The target was the bacterial small ribosomal subunit protein uS8.

Target sequence: MSVTDPISDAITKIRNACAAEHKTVMVHHSNLVEALVKILAEENFINSYELIDRDTEKKIYRKQIYINLRYTNSGEPVMKNIQRVSRPGLRNYVNANNIPSVYNNTGCAIISTNRGVMVDRDARKNNIGGEYICKVWEREALCQELVNFL

Starting minibinder sequence: DDKKALEEYQRIVREIEESGEDTEEQMKTLARILIELRKLIKKVQSEGKDEKLLRDIVDLYHRVKKRAYKYLDRQRNQ

Predicted complex (target, then binder):
Amino acid sequence: MSVTDPISDAITKIRNACAAEHKTVMVHHSNLVEALVKILAEENFINSYELIDRDTEKKIYRKQIYINLRYTNSGEPVMKNIQRVSRPGLRNYVNANNIPSVYNNTGCAIISTNRGVMVDRDARKNNIGGEYICKVWEREALCQELVNFL
Amino acid sequence: DDKKALEEYQRIVREIEESGEDTEEQMKTLARILIELRKLIKKVQSEGKDEKLLRDIVDLYHRVKKRAYKYLDRQRNQ
């Protein structure tokens, strides 16, 4: 097991918290993890997040990201799954032209580029490649739940 | 046929966006369009013959989905 892989650690915590149907999860901060979490919020996989600074009085010894997870009206996580792609032992890079589709294009690939971390749609629009960090996709029943709401 | 369907969905979505309203009837229309767009993505991707059409359908799908979530989030906060 890698000694340090903050992205894999964060992804695992988020995935486990969704499976356990927790309202929130706290993950260690890093610039890359924050950029990932920001995208998850922008793509509506999570409700929101906030940064929690070190506070030794509250026994918070490292900066954290406090994440509010998103659930459907039926109580299921909006995020069906999130998977690490590029790993320290086997890096995965893509060009704008060869970013694989995720879940028939209804999910997204998250790409770390020299202009920032972005989803595959944005990387294609900017004609920029980078490291394929992870993929994330929604529940298949999500569209039907939206229809049922109205 | 598929391109014409996409063009009609694009027109409807644009009209809703430009209206500046978020009525229940408009959200029902967006939800129906989401279902149809998802079907269209599967069809066009399986045929593998028109990458530009697929990309345009996918772009509209995600645009409509984001608008639907904004509506739902506003409902929860009220």

All structures and effects on binding described here were computed, and none was measured.

## Variant 1: L34M

The change L34M, in the binder's second helix, left predicted binding essentially unchanged. The leucine had only grazed C143 and L146, which lay on a helix of the target, whereas the longer, more flexible methionine rested against both. This closer fit brought no evident advantage, and the starting design remained the incumbent, the best design so far.

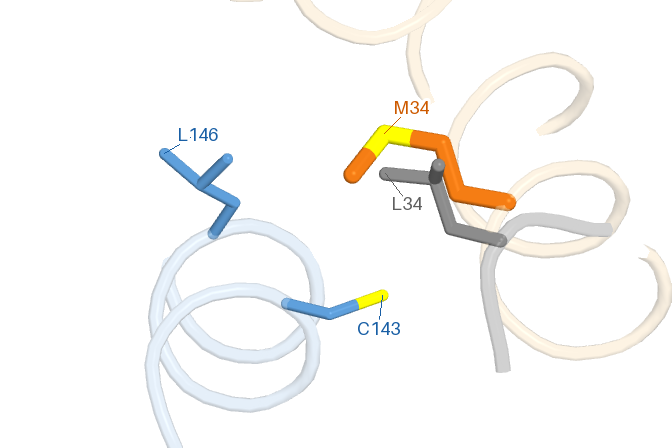
Binder change L34M beside target C143 and L146, with the old side chain in gray, the new one in orange and target residues in blue. These views use one predicted model apiece and draw its polar contacts as dashes; the description keeps to bonds found in a majority of the models.

## Variant 2: Y69F

With Y69F, in the third helix, the design ranked better. The tyrosine had lain against target N44, R70 and L142, and phenylalanine kept these contacts while also reaching target V78. Because the two side chains differ only by a hydroxyl, the likely explanation was that a less polar ring settled more easily beside the target's valine and leucine. This variant became the incumbent, and F69 was carried forward.

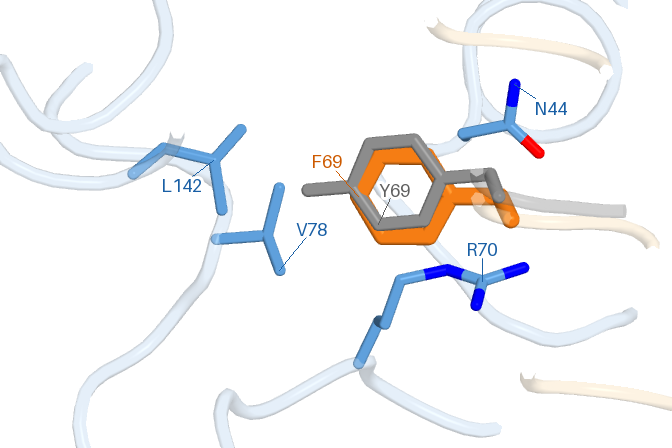
Binder change Y69F among target N44, R70, V78 and L142.

## Variant 3: Q45D

Introducing Q45D into the second helix made no appreciable difference to the modelled interaction. In the incumbent, the glutamine leaned on N104 in a target loop, while the shorter, negatively charged aspartate formed a hydrogen bond with neighbouring N105 instead. One loop contact appeared to have been traded for another of similar value, and the binder kept Q45.

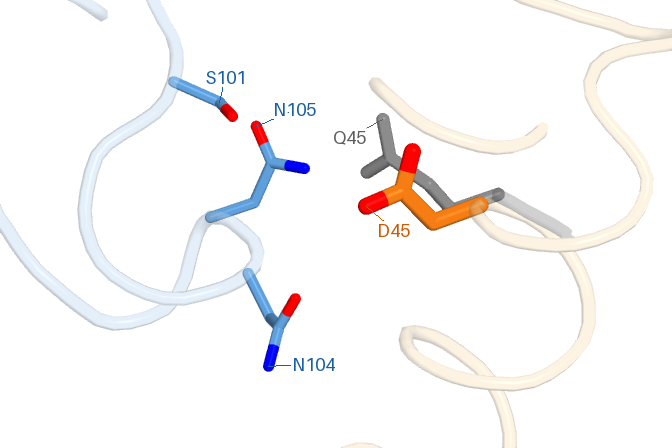
Binder change Q45D near target S101, N104 and N105.

## Variant 4: K65N

The third-helix change K65N greatly reduced predicted binding. The lysine had formed a salt bridge with target E138, an interaction that the short, neutral asparagine could not reproduce. No reliable placement was obtained for the new residue, however, so the lost charge pair was a plausible cause that the structure could not confirm. The change was discarded.

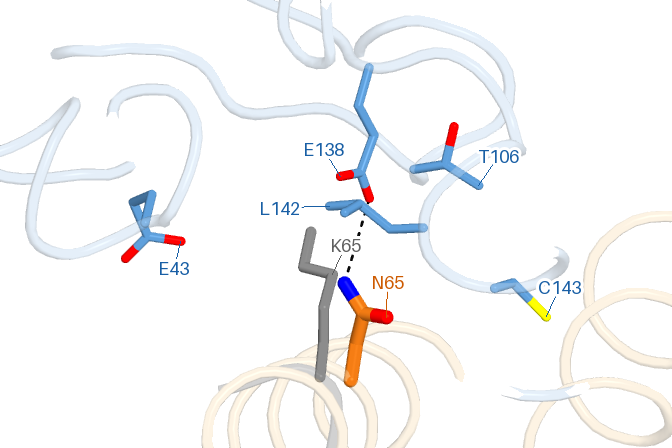
Binder change K65N with target E43, T106, E138, L142 and C143.

## Variant 5: R55Y

A variant carrying R55Y in the third helix ranked about level with the incumbent. The arginine had placed its positive charge close to that of target R124. Tyrosine removed this pairing of like charges and lay against R124, while binder Q45 gained a hydrogen bond to target S101. Although these differences looked favorable, the contacts did not explain why they brought no benefit. The binder retained R55.

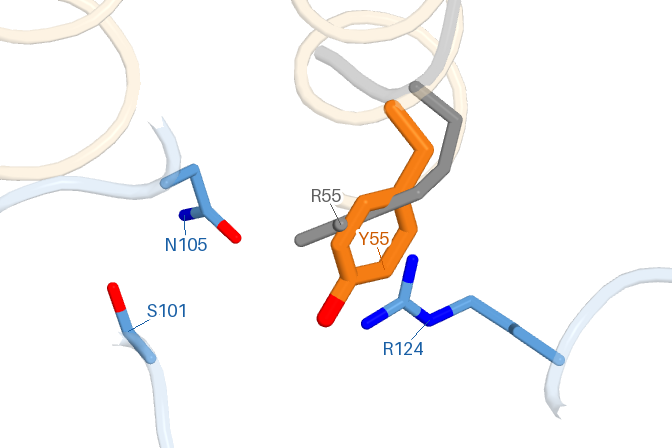
Binder change R55Y alongside target S101, N105 and R124.

## Variant 6: K65T

The modelled interaction became much weaker with K65T. Threonine, small and uncharged, lost the salt bridge to target E138 and found no lasting contact of its own. Elsewhere, binder I35 parted from target C143 and Q144, and binder F69 from target V78, although binder L72 came to rest on target L146. Removing the lysine thus seemed to disturb the seating of both interface helices, and the incumbent stood.

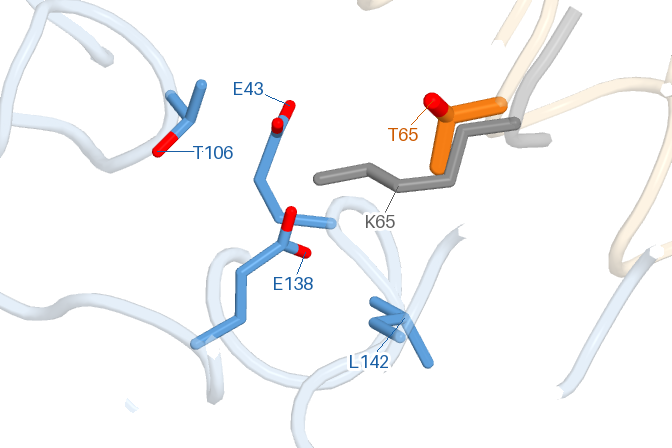
Binder change K65T with target E43, T106, E138 and L142.

## Variant 7: H62Y

Predicted binding was reduced by H62Y, in the third helix. The histidine had sat against target T106 and R121 and formed a hydrogen bond with R121. Tyrosine still touched both residues, but its hydrogen bonds went to the target backbone at T106 and G107. These new bonds apparently did not make up for losing the bond to R121, or for fitting a larger ring beside the loop. Histidine was kept.

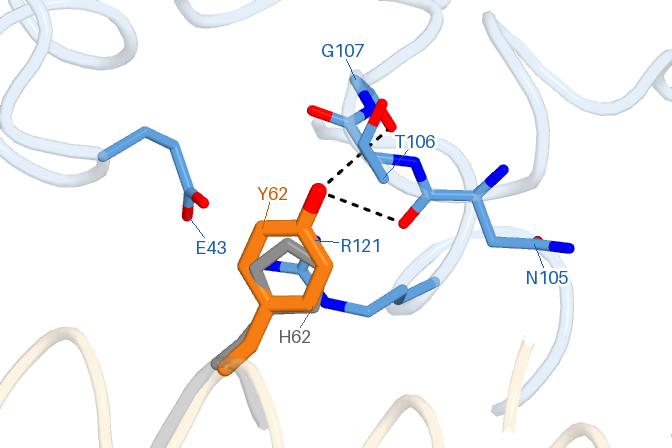
Binder change H62Y near target E43, N105, T106, G107 and R121.

## Variant 8: Y61K

The design ranked worse when Y61K was made in the third helix. The tyrosine had combined two roles, fitting against target T106 and C143 and forming a hydrogen bond with target E138. Lysine preserved only the C143 contact and, despite its charge, formed no salt bridge with E138.

The contacts of the second helix also shifted. Binder M27 and K28 left target L150, and binder I35 left C143, while binder A31, L34 and R38 gained contacts with target L150, V147 and Q144, respectively. This rearrangement did not appear to compensate for the tyrosine, which stayed in the incumbent.

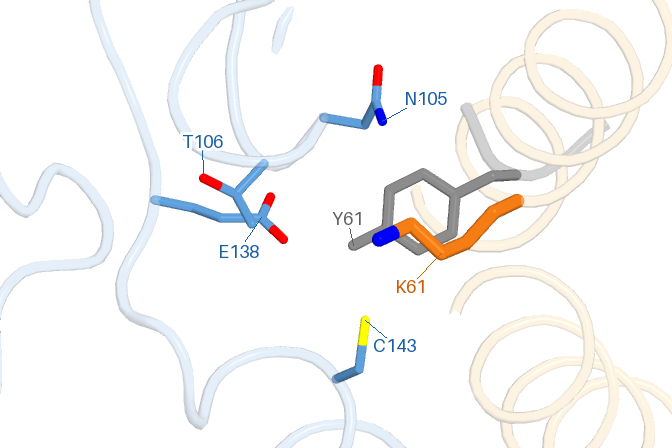
Binder change Y61K with target N105, T106, E138 and C143.

## Variant 9: Y61W

Placing tryptophan at the same position, Y61W, weakened the modelled interaction. The larger ring covered target T106, E138 and C143, but the hydrogen bond to E138 disappeared. Binder R38 also lost its salt bridge with that glutamate, and binder F69 no longer reached target V78. An aromatic ring alone therefore seemed insufficient, perhaps because the polar contacts around E138 depended on tyrosine's size and hydroxyl. The change was not adopted.

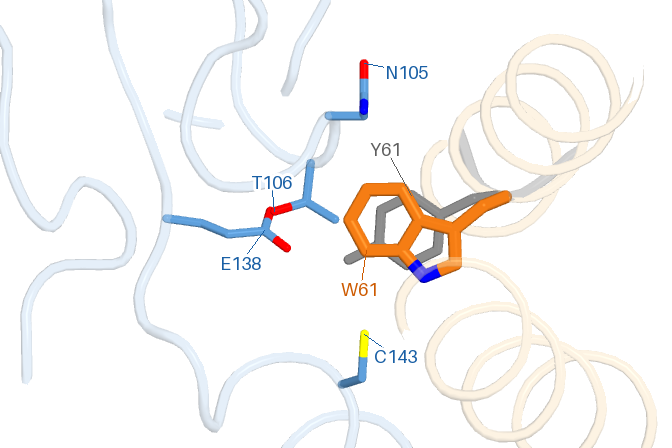
Binder change Y61W beside target N105, T106, E138 and C143.

## Variant 10: Y61Q

For Y61Q, predicted binding fell below that of the incumbent. Although glutamine can form hydrogen bonds, it made none with target E138 and only brushed target C143. Binder K28 lost contact with target L150, and binder I35 with target C143 and Q144, while binder A31, L34 and Q45 picked up new contacts. Taken with the lysine and tryptophan variants, this suggested that the site favored a flat ring and a well-placed hydrogen bond donor in one side chain. The binder kept Y61.

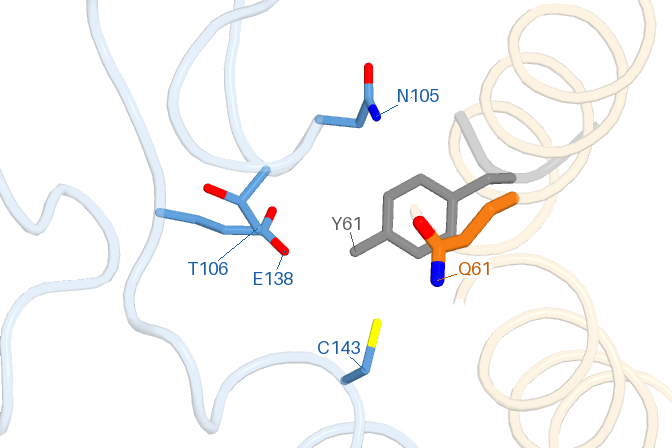
Binder change Y61Q near target N105, T106, E138 and C143.

## Variant 11: F69N

The F69N variant ranked far worse than the incumbent. Asparagine still touched target N44 and formed a hydrogen bond with target R70, but it gave up the ring's contacts with target V78 and L142. Added packing of binder K65 against target E138, and of binder L72 against target L146, did not rescue it. As with Y69F, the outcome implied that nonpolar contact mattered more here than a polar group. Phenylalanine was retained.

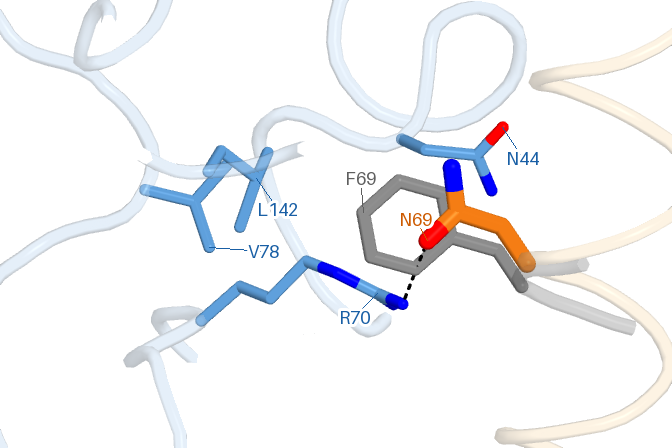
Binder change F69N among target N44, R70, V78 and L142.

## Variant 12: K28V

Predicted binding was about the same after K28V, in the second helix. Both lysine and valine lay against target L150. The contact probably relied on the hydrocarbon part of the lysine rather than its charge, so a small nonpolar side chain could serve equally well. The incumbent was left as it was.

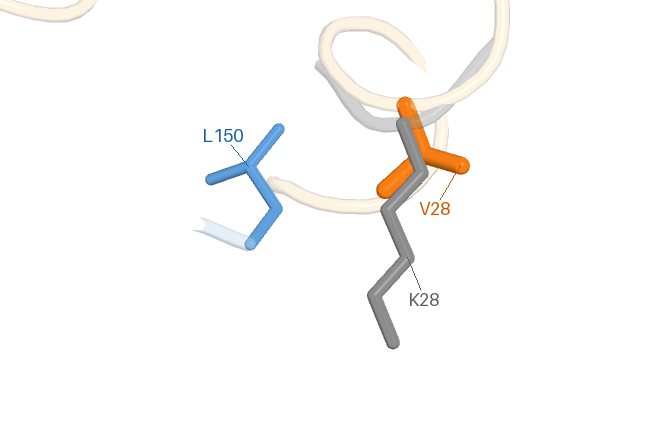
Binder change K28V next to target L150.

## Variant 13: K65I

With K65I, the modelled interaction grew weaker. Isoleucine made only glancing contact with target L146, and target E138 lost its salt bridges to both binder position 65 and binder R38. The penalty was smaller than for asparagine or threonine, possibly because isoleucine better suited the nonpolar surface nearby, but hydrophobicity did not appear to replace the charge. Lysine remained in place.

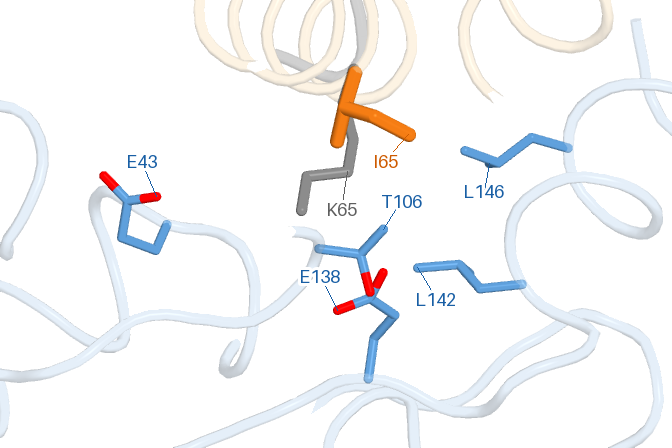
Binder change K65I with target E43, T106, E138, L142 and L146.

## Variant 14: K42L

The second-helix change K42L had little effect on the ranking. The lysine had made no persistent contact with the target, whereas leucine rested on target N104, to which binder Q45 also gained a hydrogen bond. As with Q45D, altering the contacts along this stretch of the target loop seemed to count for little, and the change was not carried forward.

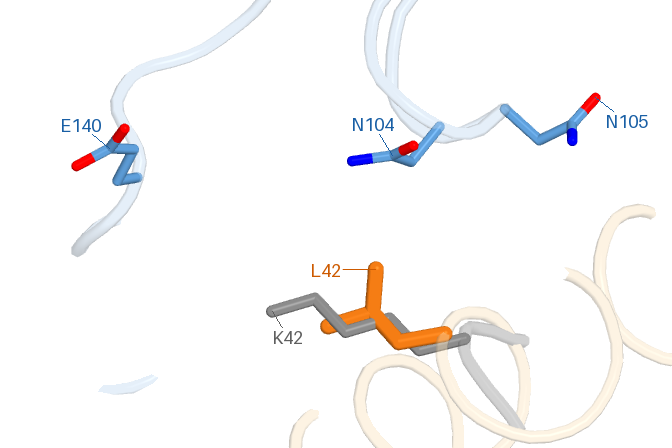
Binder change K42L near target N104, N105 and E140.

## Variant 15: K65G

Predicted binding dropped sharply with K65G. Lacking a side chain, glycine could not pair with target E138 and scarcely reached target N44. Binder H62, A68 and Y71 gained contacts with target R139, L146 and F149, respectively, but on the second helix binder M27, A31 and I35 lost theirs with target L150, V147 and C143. The missing salt bridge was again the likeliest cause, perhaps compounded by glycine's tendency to destabilize helices. The incumbent was unaffected.

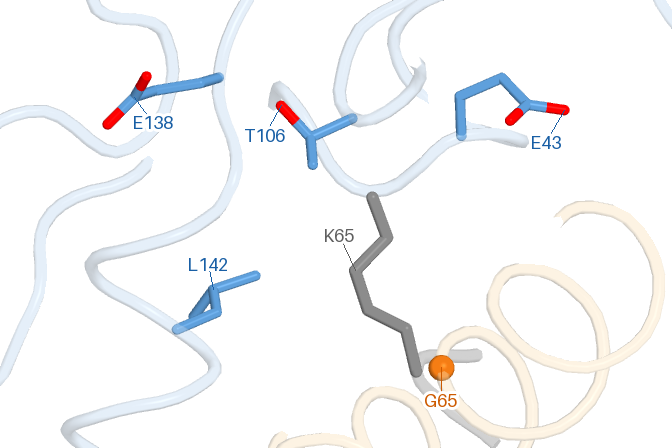
Binder change K65G with target E43, T106, E138 and L142.

## Variant 16: A68V

The change A68V, in the third helix, improved predicted binding. Alanine had made no consistent contact with the target, while the larger, branched valine reached target L146, probably filling a small nonpolar gap. Elsewhere, binder R38 gained a hydrogen bond to the backbone of target R139, and binder Q45 ceased to lean on target N104. This variant became the incumbent.

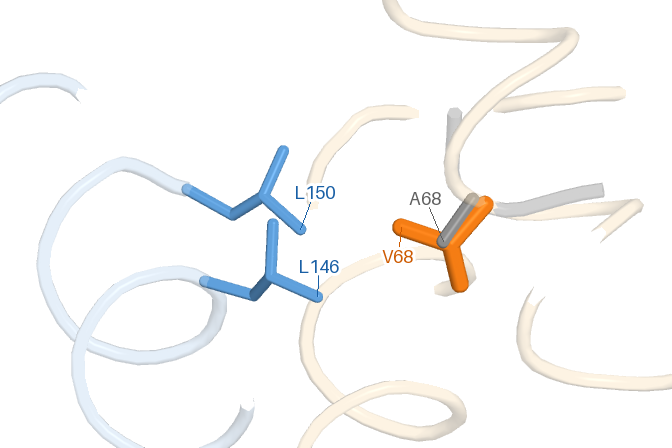
Binder change A68V beside target L146 and L150.

## The resulting design and the target's preferences

The best design overall combined Y69F and A68V. It ranked far better than the starting design, and its interface was predicted with confidence.

Final minibinder sequence: DDKKALEEYQRIVREIEESGEDTEEQMKTLARILIELRKLIKKVQSEGKDEKLLRDIVDLYHRVKKRVFKYLDRQRNQ

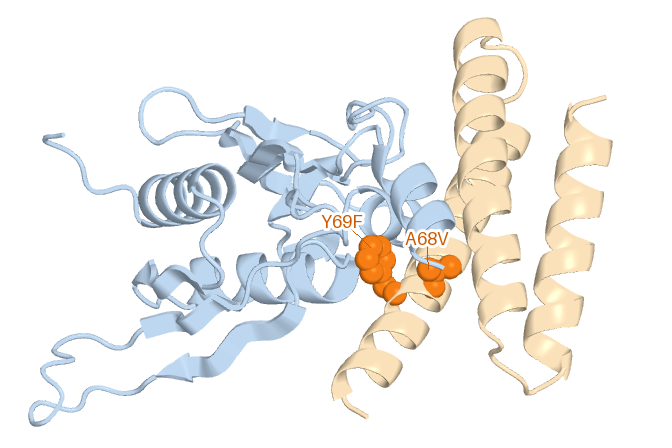
The final complex, with the target in pale blue, the binder in pale orange and the changed side chains, F69 and V68, as orange spheres.

The predictions favored a binder whose third helix met target E138 with both a positive charge and a hydrogen bond, supplied by K65 and Y61 and supported by R38 from the second helix. Every replacement tried at binder positions 61 and 65 reduced predicted binding. Beside them, at position 62, a histidine bonded to target R121 was preferred to tyrosine.

Further along that helix, the predictions favored nonpolar side chains: phenylalanine at binder position 69, against target V78 and L142, and valine at position 68, against target L146. Binder positions 28, 34, 42, 45 and 55 each tolerated the one change tried, and added contacts there brought no predicted gain. The choices to avoid, on this computed evidence, were an uncharged residue at binder position 65, a small polar one at 69, a larger ring at 61 or 62, and a side chain at 61 that gave up the hydrogen bond to target E138.